How does a small protein grip a surface that is both positively charged and partly oily? This site on the bacterial ribonuclease P protein component sets arginine-rich helices and loops around a patch of aromatic and aliphatic side chains, so a binder must reconcile charge, shape and hydrogen bonding.

Target sequence: MLPAQVRPLSSAAAFRLAYREGRRLTGDVAVLYARPNGLPVTRFGISVRRSAGGAVRRNRVRRRVREAIRLEQDRVAGGFDVVLVPRLPAADARFTALREAVRDLLMQAGVVRGAGEGF

Starting minibinder, 68 residues: QSFLSSSGASDQKEDEKFAKAILTVALEDAKAGKVSKDELRDRIEEGEDLSDNFPDLIAKARKILKEM

Backbone model:
Amino acid sequence: MLPAQVRPLSSAAAFRLAYREGRRLTGDVAVLYARPNGLPVTRFGISVRRSAGGAVRRNRVRRRVREAIRLEQDRVAGGFDVVLVPRLPAADARFTALREAVRDLLMQAGVVRGAGEGF
Amino acid sequence: QSFLSSSGASDQKEDEKFAKAILTVALEDAKAGKVSKDELRDRIEEGEDLSDNFPDLIAKARKILKEM
Repeated sequence: MLPAQVRPLSSAAAFRLAYREGRRLTGDVAVLYARPNGLPVTRFGISVRRSAGGAVRRNRVRRRVREAIRLEQDRVAGGFDVVLVPRLPAADARFTALREAVRDLLMQAGVVRGAGEGF
Repeated sequence: QSFLSSSGASDQKEDEKFAKAILTVALEDAKAGKVSKDELRDRIEEGEDLSDNFPDLIAKARKILKEM
């Protein structure tokens, strides 16, 4: 079975619903918000704090998180709107640690294939 | 459009959308008495840290914070 297509989260209303109604999970390197969206696809937004640094540094953090999502996308279930907000340690984390932290948050949120499906 | 093909302008719009979402929800919940003072302070700081393009929302929320 092919994995769900991941898409960008672009709607202002969808960002608001993810914040208001979504489950909020805090990891060491990121905060994750996740909400069922009723669609066959999962949409990701990445929001980077201004306190993470200047534009170059923030764009680098954003790219590293986006790459972590890309490498985990085969595990991603459809049907969620997800917002990831990197925390300050994300800028200095080894990429493998960042990727594992993203995966762990997705698993905790139930955004991965097989999460909570039993055995 | 693929999640992996985004521009810098699109990235800034995501930050602004989420900042606006945080500040709008914070203001609504504060007016309804649904958040603690500490929670409201944290939400205002989160939104302001994502974007400084919503000073009116921030000012309204901080006014309520001061009155709590």

All structures and binding effects here are computed, not measured. Each mutant is made from the baseline, the best design so far. Edited residues always belong to the binder, and target residues are labelled as such.

## Mutant 1

With Ser2 to Tyr, Leu4 to Gln, Glu14 to Tyr and Asp29 to Glu, predicted binding is weaker. Leu4, in the binder's opening loop, rests against target Arg66 and Arg70, whereas polar Gln4 finds no lasting partner. In the first helix, Tyr14 still touches target Phe15 but gives up the hydrogen bond to the backbone of target Ile46. Glu29 loses the salt bridge to target Arg20. Any of these losses could contribute.

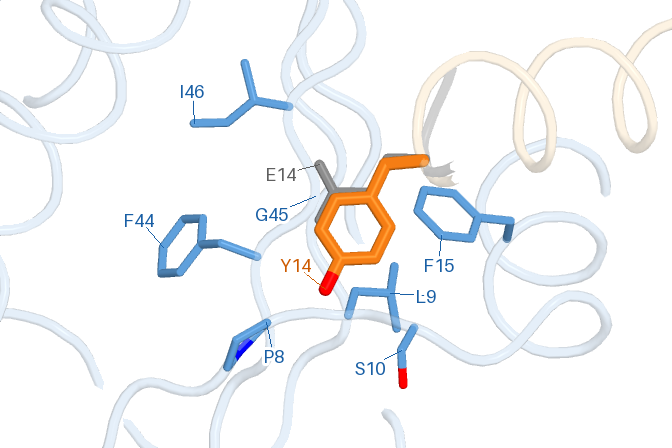
Glu14 to Tyr, with the old side chain gray, the new one orange, and target residues including Phe15 and Ile46 blue. Here and below, any dashes link polar atoms that lie close in one sampled model; some don't hold up in repeat predictions, and the text doesn't count them.

## Mutant 2

Predicted affinity decreases with Ile22 to Val, Glu28 to Lys, Arg43 to Asn and Glu48 to Asp. Asp48 gains a salt bridge to target Arg50, but the charge reversal at position 28 removes one to target Arg20. Placing lysine near an arginine plausibly outweighs the gain.

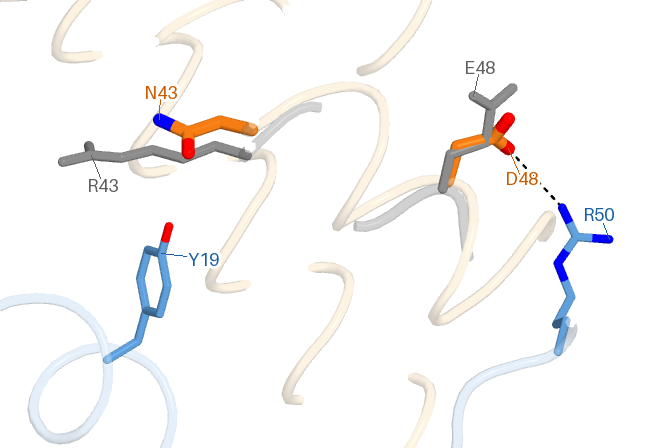
Glu48 to Asp and Arg43 to Asn, with target Tyr19 and Arg50.

## Mutant 3

Combining Asp11 to Ser, Phe18 to Asn, Val25 to Ala and Ser51 to Phe is predicted to be strongly deleterious. In the baseline, Phe18 reaches from the first helix into a patch formed by target Phe15, Tyr19, Tyr33, Ser47, Val83 and Val85, while Asp11 pairs with target Arg62 and Arg66. The mutant cannot be placed reliably, so lost burial and charge pairing are only inferred.

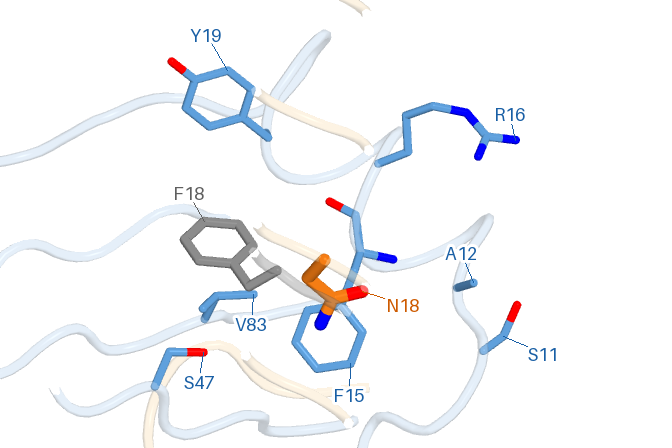
Phe18 to Asn, overlaid on the baseline pose beside target Phe15, Tyr19 and Val83.

## Mutant 4

Phe18 to Gly and Glu28 to Gln make predicted binding much weaker. No dependable complex emerges. Glycine removes the aromatic ring and tends to loosen helices, while glutamine lacks the charge that pairs with target Arg20; both may matter.

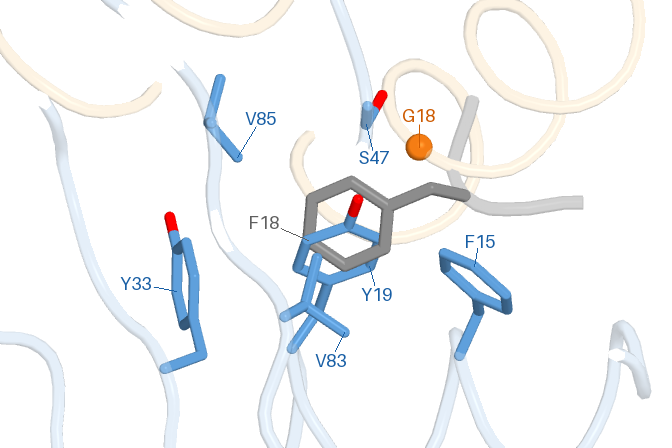
Phe18 to Gly, with target Phe15, Tyr19, Tyr33 and Val85.

## Mutant 5

After Glu14 to Ala, Ile22 to Gln, Val25 to Ser and Asp52 to Asn, predicted affinity decreases sharply. The alanine side chain cannot hydrogen-bond to target Ile46, Ser25 no longer reaches target Arg16, and Asn52 touches target Arg50 without a salt bridge. These losses probably add up, despite a new bridge between binder Asp15 and target Arg58.

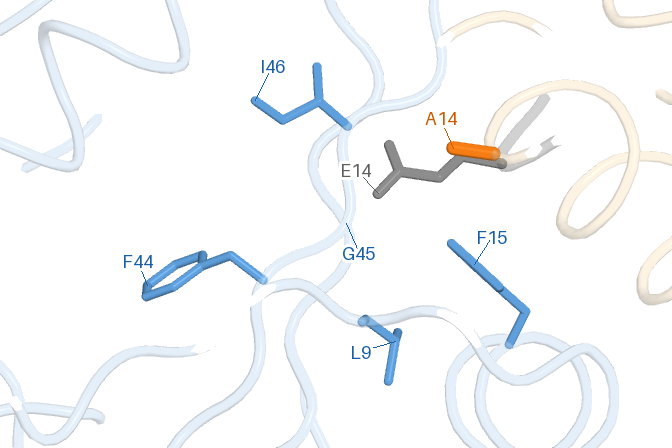
Glu14 to Ala, near target Phe15, Phe44 and Ile46.

## Mutant 6

Ser2 to Thr, Arg43 to Glu, Glu48 to Gln and Asp52 to Asn are together predicted to be highly deleterious. The binder's placement becomes uncertain. Neutralizing Asp52, the partner of target Arg50, is again a suspect. Ser2 and Arg43 only graze the target and Glu48 bonds through its backbone, so their contacts explain little.

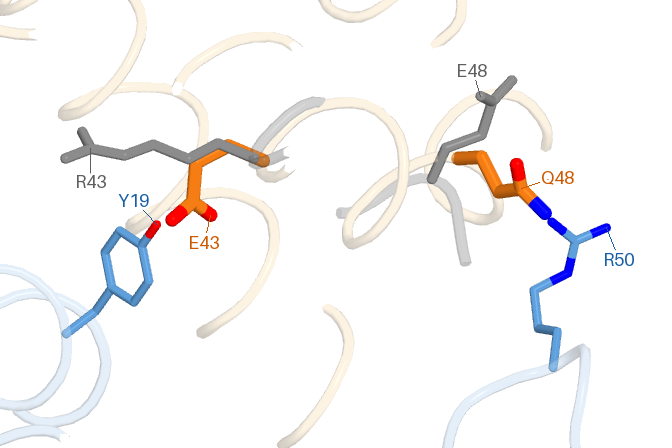
Glu48 to Gln and Arg43 to Glu, superimposed on the baseline pose with target Tyr19 and Arg50.

## Mutant 7

Predicted binding is far weaker with Phe3 to Ile, Phe18 to Tyr, Glu46 to Arg and Asp49 to Val. Phe3 normally nestles among target residues including Val6, Phe44, Ile46 and Ile69. In the second helix, Glu46 pairs with target Arg24, and Asp49 hydrogen-bonds to target Arg50 and Ser51. With several attachment points altered and no trustworthy new structure, the cause cannot be isolated.

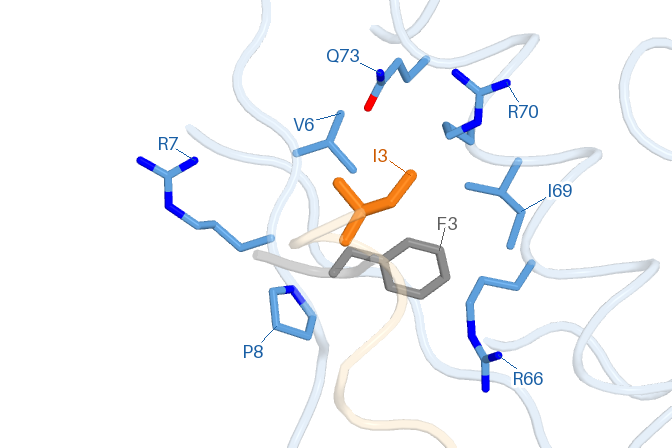
Phe3 to Ile, among target Val6, Pro8, Arg66 and Ile69.

## Mutant 8

For Leu50 to Glu with Ser51 to Ala, predicted affinity decreases greatly. Leu50 lies against target Ser47 and Arg49, while binder Ser51 hardly meets the target. The new geometry is unresolved, but position 50 may need nonpolar packing even beside an arginine.

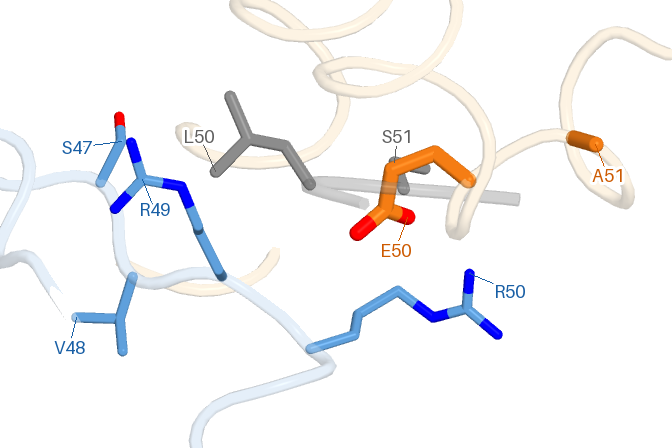
Leu50 to Glu and Ser51 to Ala, placed on the baseline pose by target Ser47, Arg49 and Arg50.

## Mutant 9

The set Glu14 to Asp, Asp29 to Ser, Glu48 to Ser and Ser51 to Gly is predicted to be strongly deleterious. Asp14 keeps the charge but loses the bond to the backbone of target Ile46, presumably because it is one carbon shorter. Ser29 also lets go of target Arg20. Ser48 retains its backbone hydrogen bond to target Arg50.

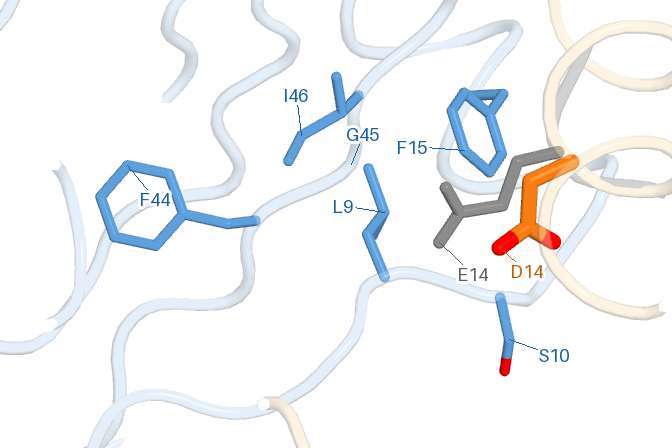
Glu14 to Asp, facing target Phe15, Gly45 and Ile46.

## Mutant 10

Phe3 to Tyr, Phe18 to Val, Asp49 to Thr and Asp52 to Pro leave predicted binding much weaker. There is no credible bound arrangement to inspect. Altering both phenylalanines while removing two acids beside target Arg50 probably disturbs several parts of the interface at once.

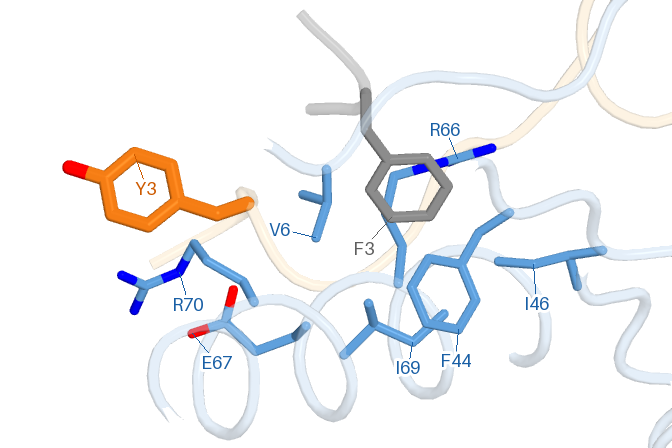
Phe3 to Tyr, overlaid on the baseline pose among target Val6, Phe44, Ile46 and Ile69.

## Mutant 11

With Asp11 to Tyr and Ala21 to Ile, predicted affinity decreases steeply. Tyr11 touches target Asn59 and Arg62, and Ile21 adds target Ala12, but position 11 forfeits its salt bridges to target Arg62 and Arg66. The binder's opening loop also sheds contacts. Added bulk seems a poor exchange for charge pairing here, and the starting design remains the baseline.

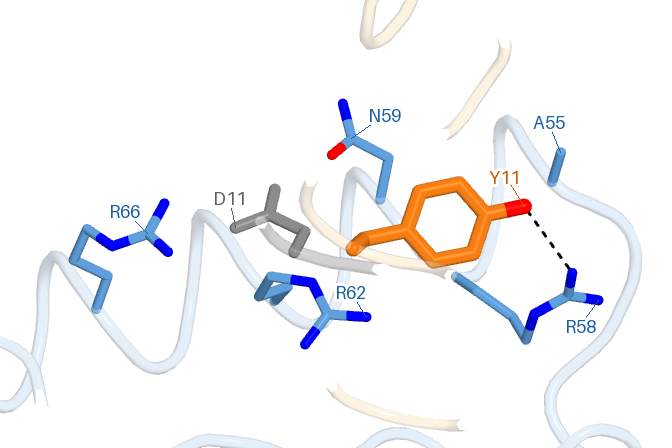
Asp11 to Tyr, beside target Asn59, Arg62 and Arg66.

## Mutant 12

With Glu14 to Gln and Lys17 to Leu, predicted affinity increases. Glu14 hydrogen-bonds to the target backbone at Ile46; Gln14 does so at target Leu9, Phe44 and Ile46. An amide can donate as well as accept hydrogen bonds, which likely suits this stretch of backbone better than a carboxylate. Leu17 loses a hydrogen bond to target Ser10 but preserves the packing against target Ser10, Ala12 and Phe15. Neither edit is tested alone, and both enter the baseline.

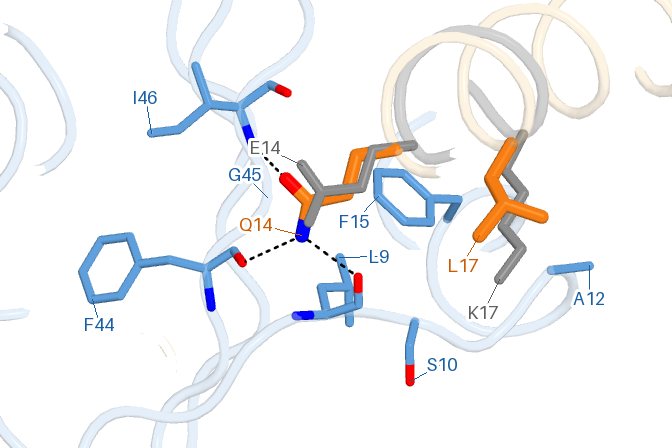
Glu14 to Gln and Lys17 to Leu, with target Leu9, Phe15, Phe44 and Ile46.

## Mutant 13

Gln14 to Ile plus Val25 to Tyr is predicted to be highly deleterious relative to the new baseline. Isoleucine touches target Phe15 but makes none of glutamine's hydrogen bonds, supporting a polar role for this position. Tyr25 keeps valine's neighbors, although the nearby salt bridge from binder Glu28 to target Arg20 disappears.

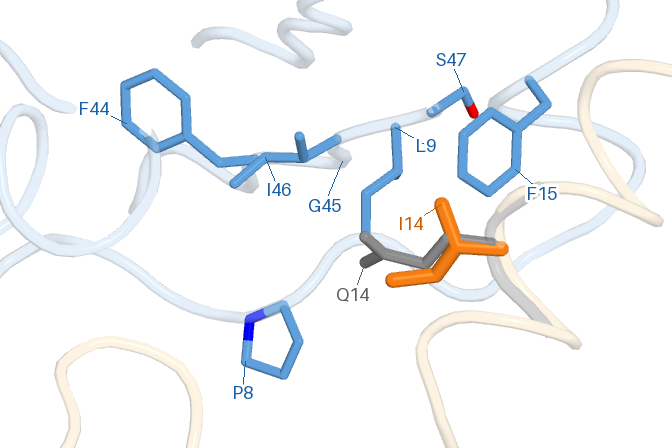
Gln14 to Ile, near target Leu9, Phe15, Phe44 and Ile46.

## Mutant 14

Leu4 to Phe, Arg43 to Thr, Glu48 to Ile and Leu50 to Ile make predicted binding stronger. In the current baseline Leu4 contacts only target Arg70, whereas Phe4 also reaches target Val6, Arg66, Ile69 and Gln73. Ile48 keeps the backbone bond to target Arg50, Ile50 stays against target Ser47 and Arg49, and Thr43 remains peripheral. The ring's broader packing is a plausible explanation, though its share is not isolated. All four edits carry forward.

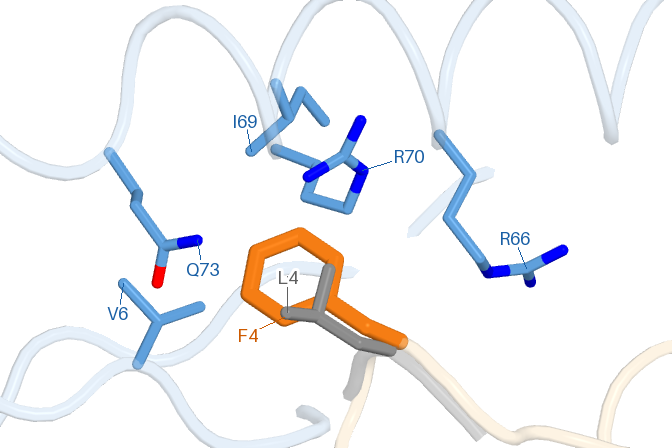
Leu4 to Phe, with target Val6, Arg66, Ile69, Arg70 and Gln73.

## Mutant 15

Following Gln1 to Tyr, Leu17 to Tyr, Phe18 to Ile and Val25 to Glu, predicted affinity decreases sharply. Ile18 is hydrophobic, yet it misses target Tyr33, Ser47 and Val85, suggesting that size and shape matter too. Glu25 gains a salt bridge to target Arg16, while binder Glu28 loses its bridge to target Arg20.

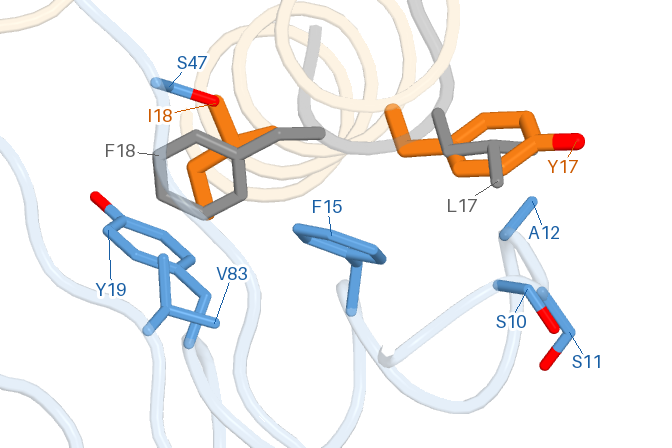
Phe18 to Ile and Leu17 to Tyr, beside target Ala12, Phe15, Tyr19 and Val83.

## Mutant 16

Together, Phe4 to Tyr, Ala21 to Tyr, Thr24 to Trp and Ile48 to Glu are predicted to be strongly deleterious. Ala21 and Thr24 sit against target Arg16, where large rings may not fit, and Tyr4 adds a hydroxyl to a packed ring. Without a reliable model of the complex, these explanations stay tentative.

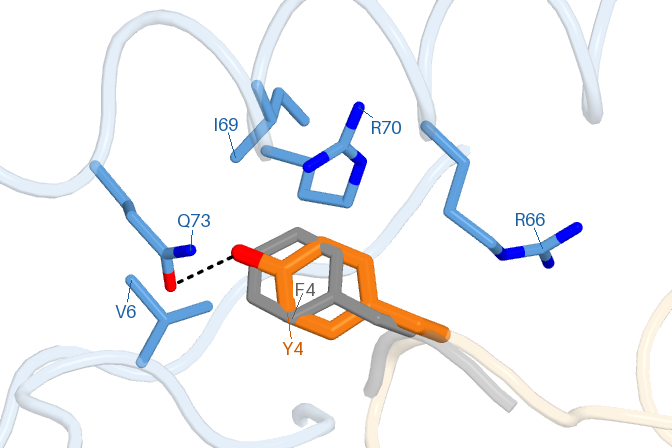
Phe4 to Tyr, near target Val6, Ile69 and Gln73.

## Mutant 17

With Phe18 to Thr and Asp49 to Gln, predicted binding is far weaker. Thr18 hydrogen-bonds to target Ser47 but abandons target Tyr19, Tyr33, Val83 and Val85. Gln49 keeps only the backbone-to-backbone bond with target Arg50, suggesting that the shorter aspartate better fits the start of that target helix. The baseline is unchanged.

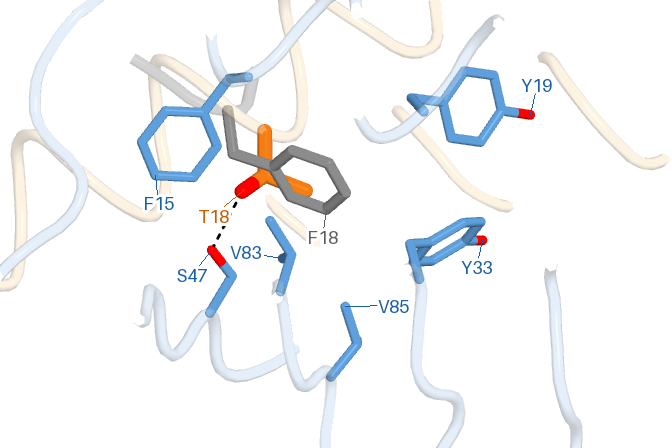
Phe18 to Thr, with target Phe15, Tyr19, Ser47 and Val83.

## What the predictions favor

The best design is mutant 14, which carries Leu4 to Phe, Glu14 to Gln, Lys17 to Leu, Arg43 to Thr, Glu48 to Ile and Leu50 to Ile.

Final sequence: QSFFSSSGASDQKQDELFAKAILTVALEDAKAGKVSKDELRDTIEEGIDISDNFPDLIAKARKILKEM

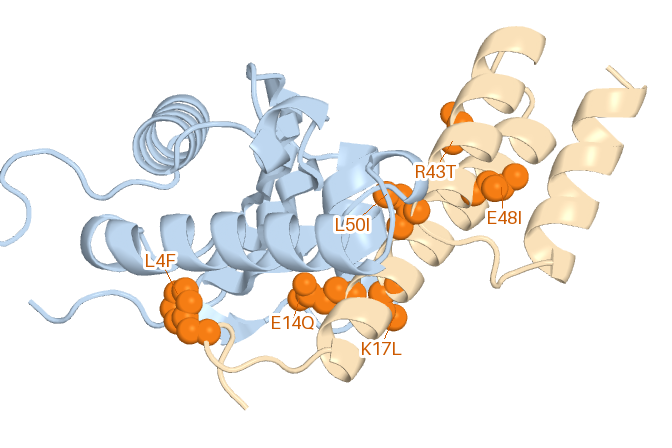
The final complex, with the target pale blue, the binder pale orange and side chains that differ from the start as orange spheres.

Because every mutant combines edits, preferences at single positions are inferences. The predictions favor phenylalanine at binder position 18, on the patch around target Phe15 and Tyr19, and at positions 3 and 4, near target Val6 and Ile69. They favor glutamine at 14 to hydrogen-bond with the target backbone, aliphatic side chains at 17 and 50, and compact ones at 21 and 25. Around this core, binder acids at 11, 15, 28, 29 and 52 pair with target arginines, and Asp49 hydrogen-bonds to target Arg50 and Ser51. Position 48 works through its backbone and needs no charge.

The changes to avoid are replacing Phe18, removing the hydrogen bonds at 14 or 49, crowding the first helix with large rings, and neutralizing or reversing the paired acids. Adding acid indiscriminately is not favored either: this basic target appears to want negative charge at specific partners, with close nonpolar packing and neutral hydrogen bonding between them.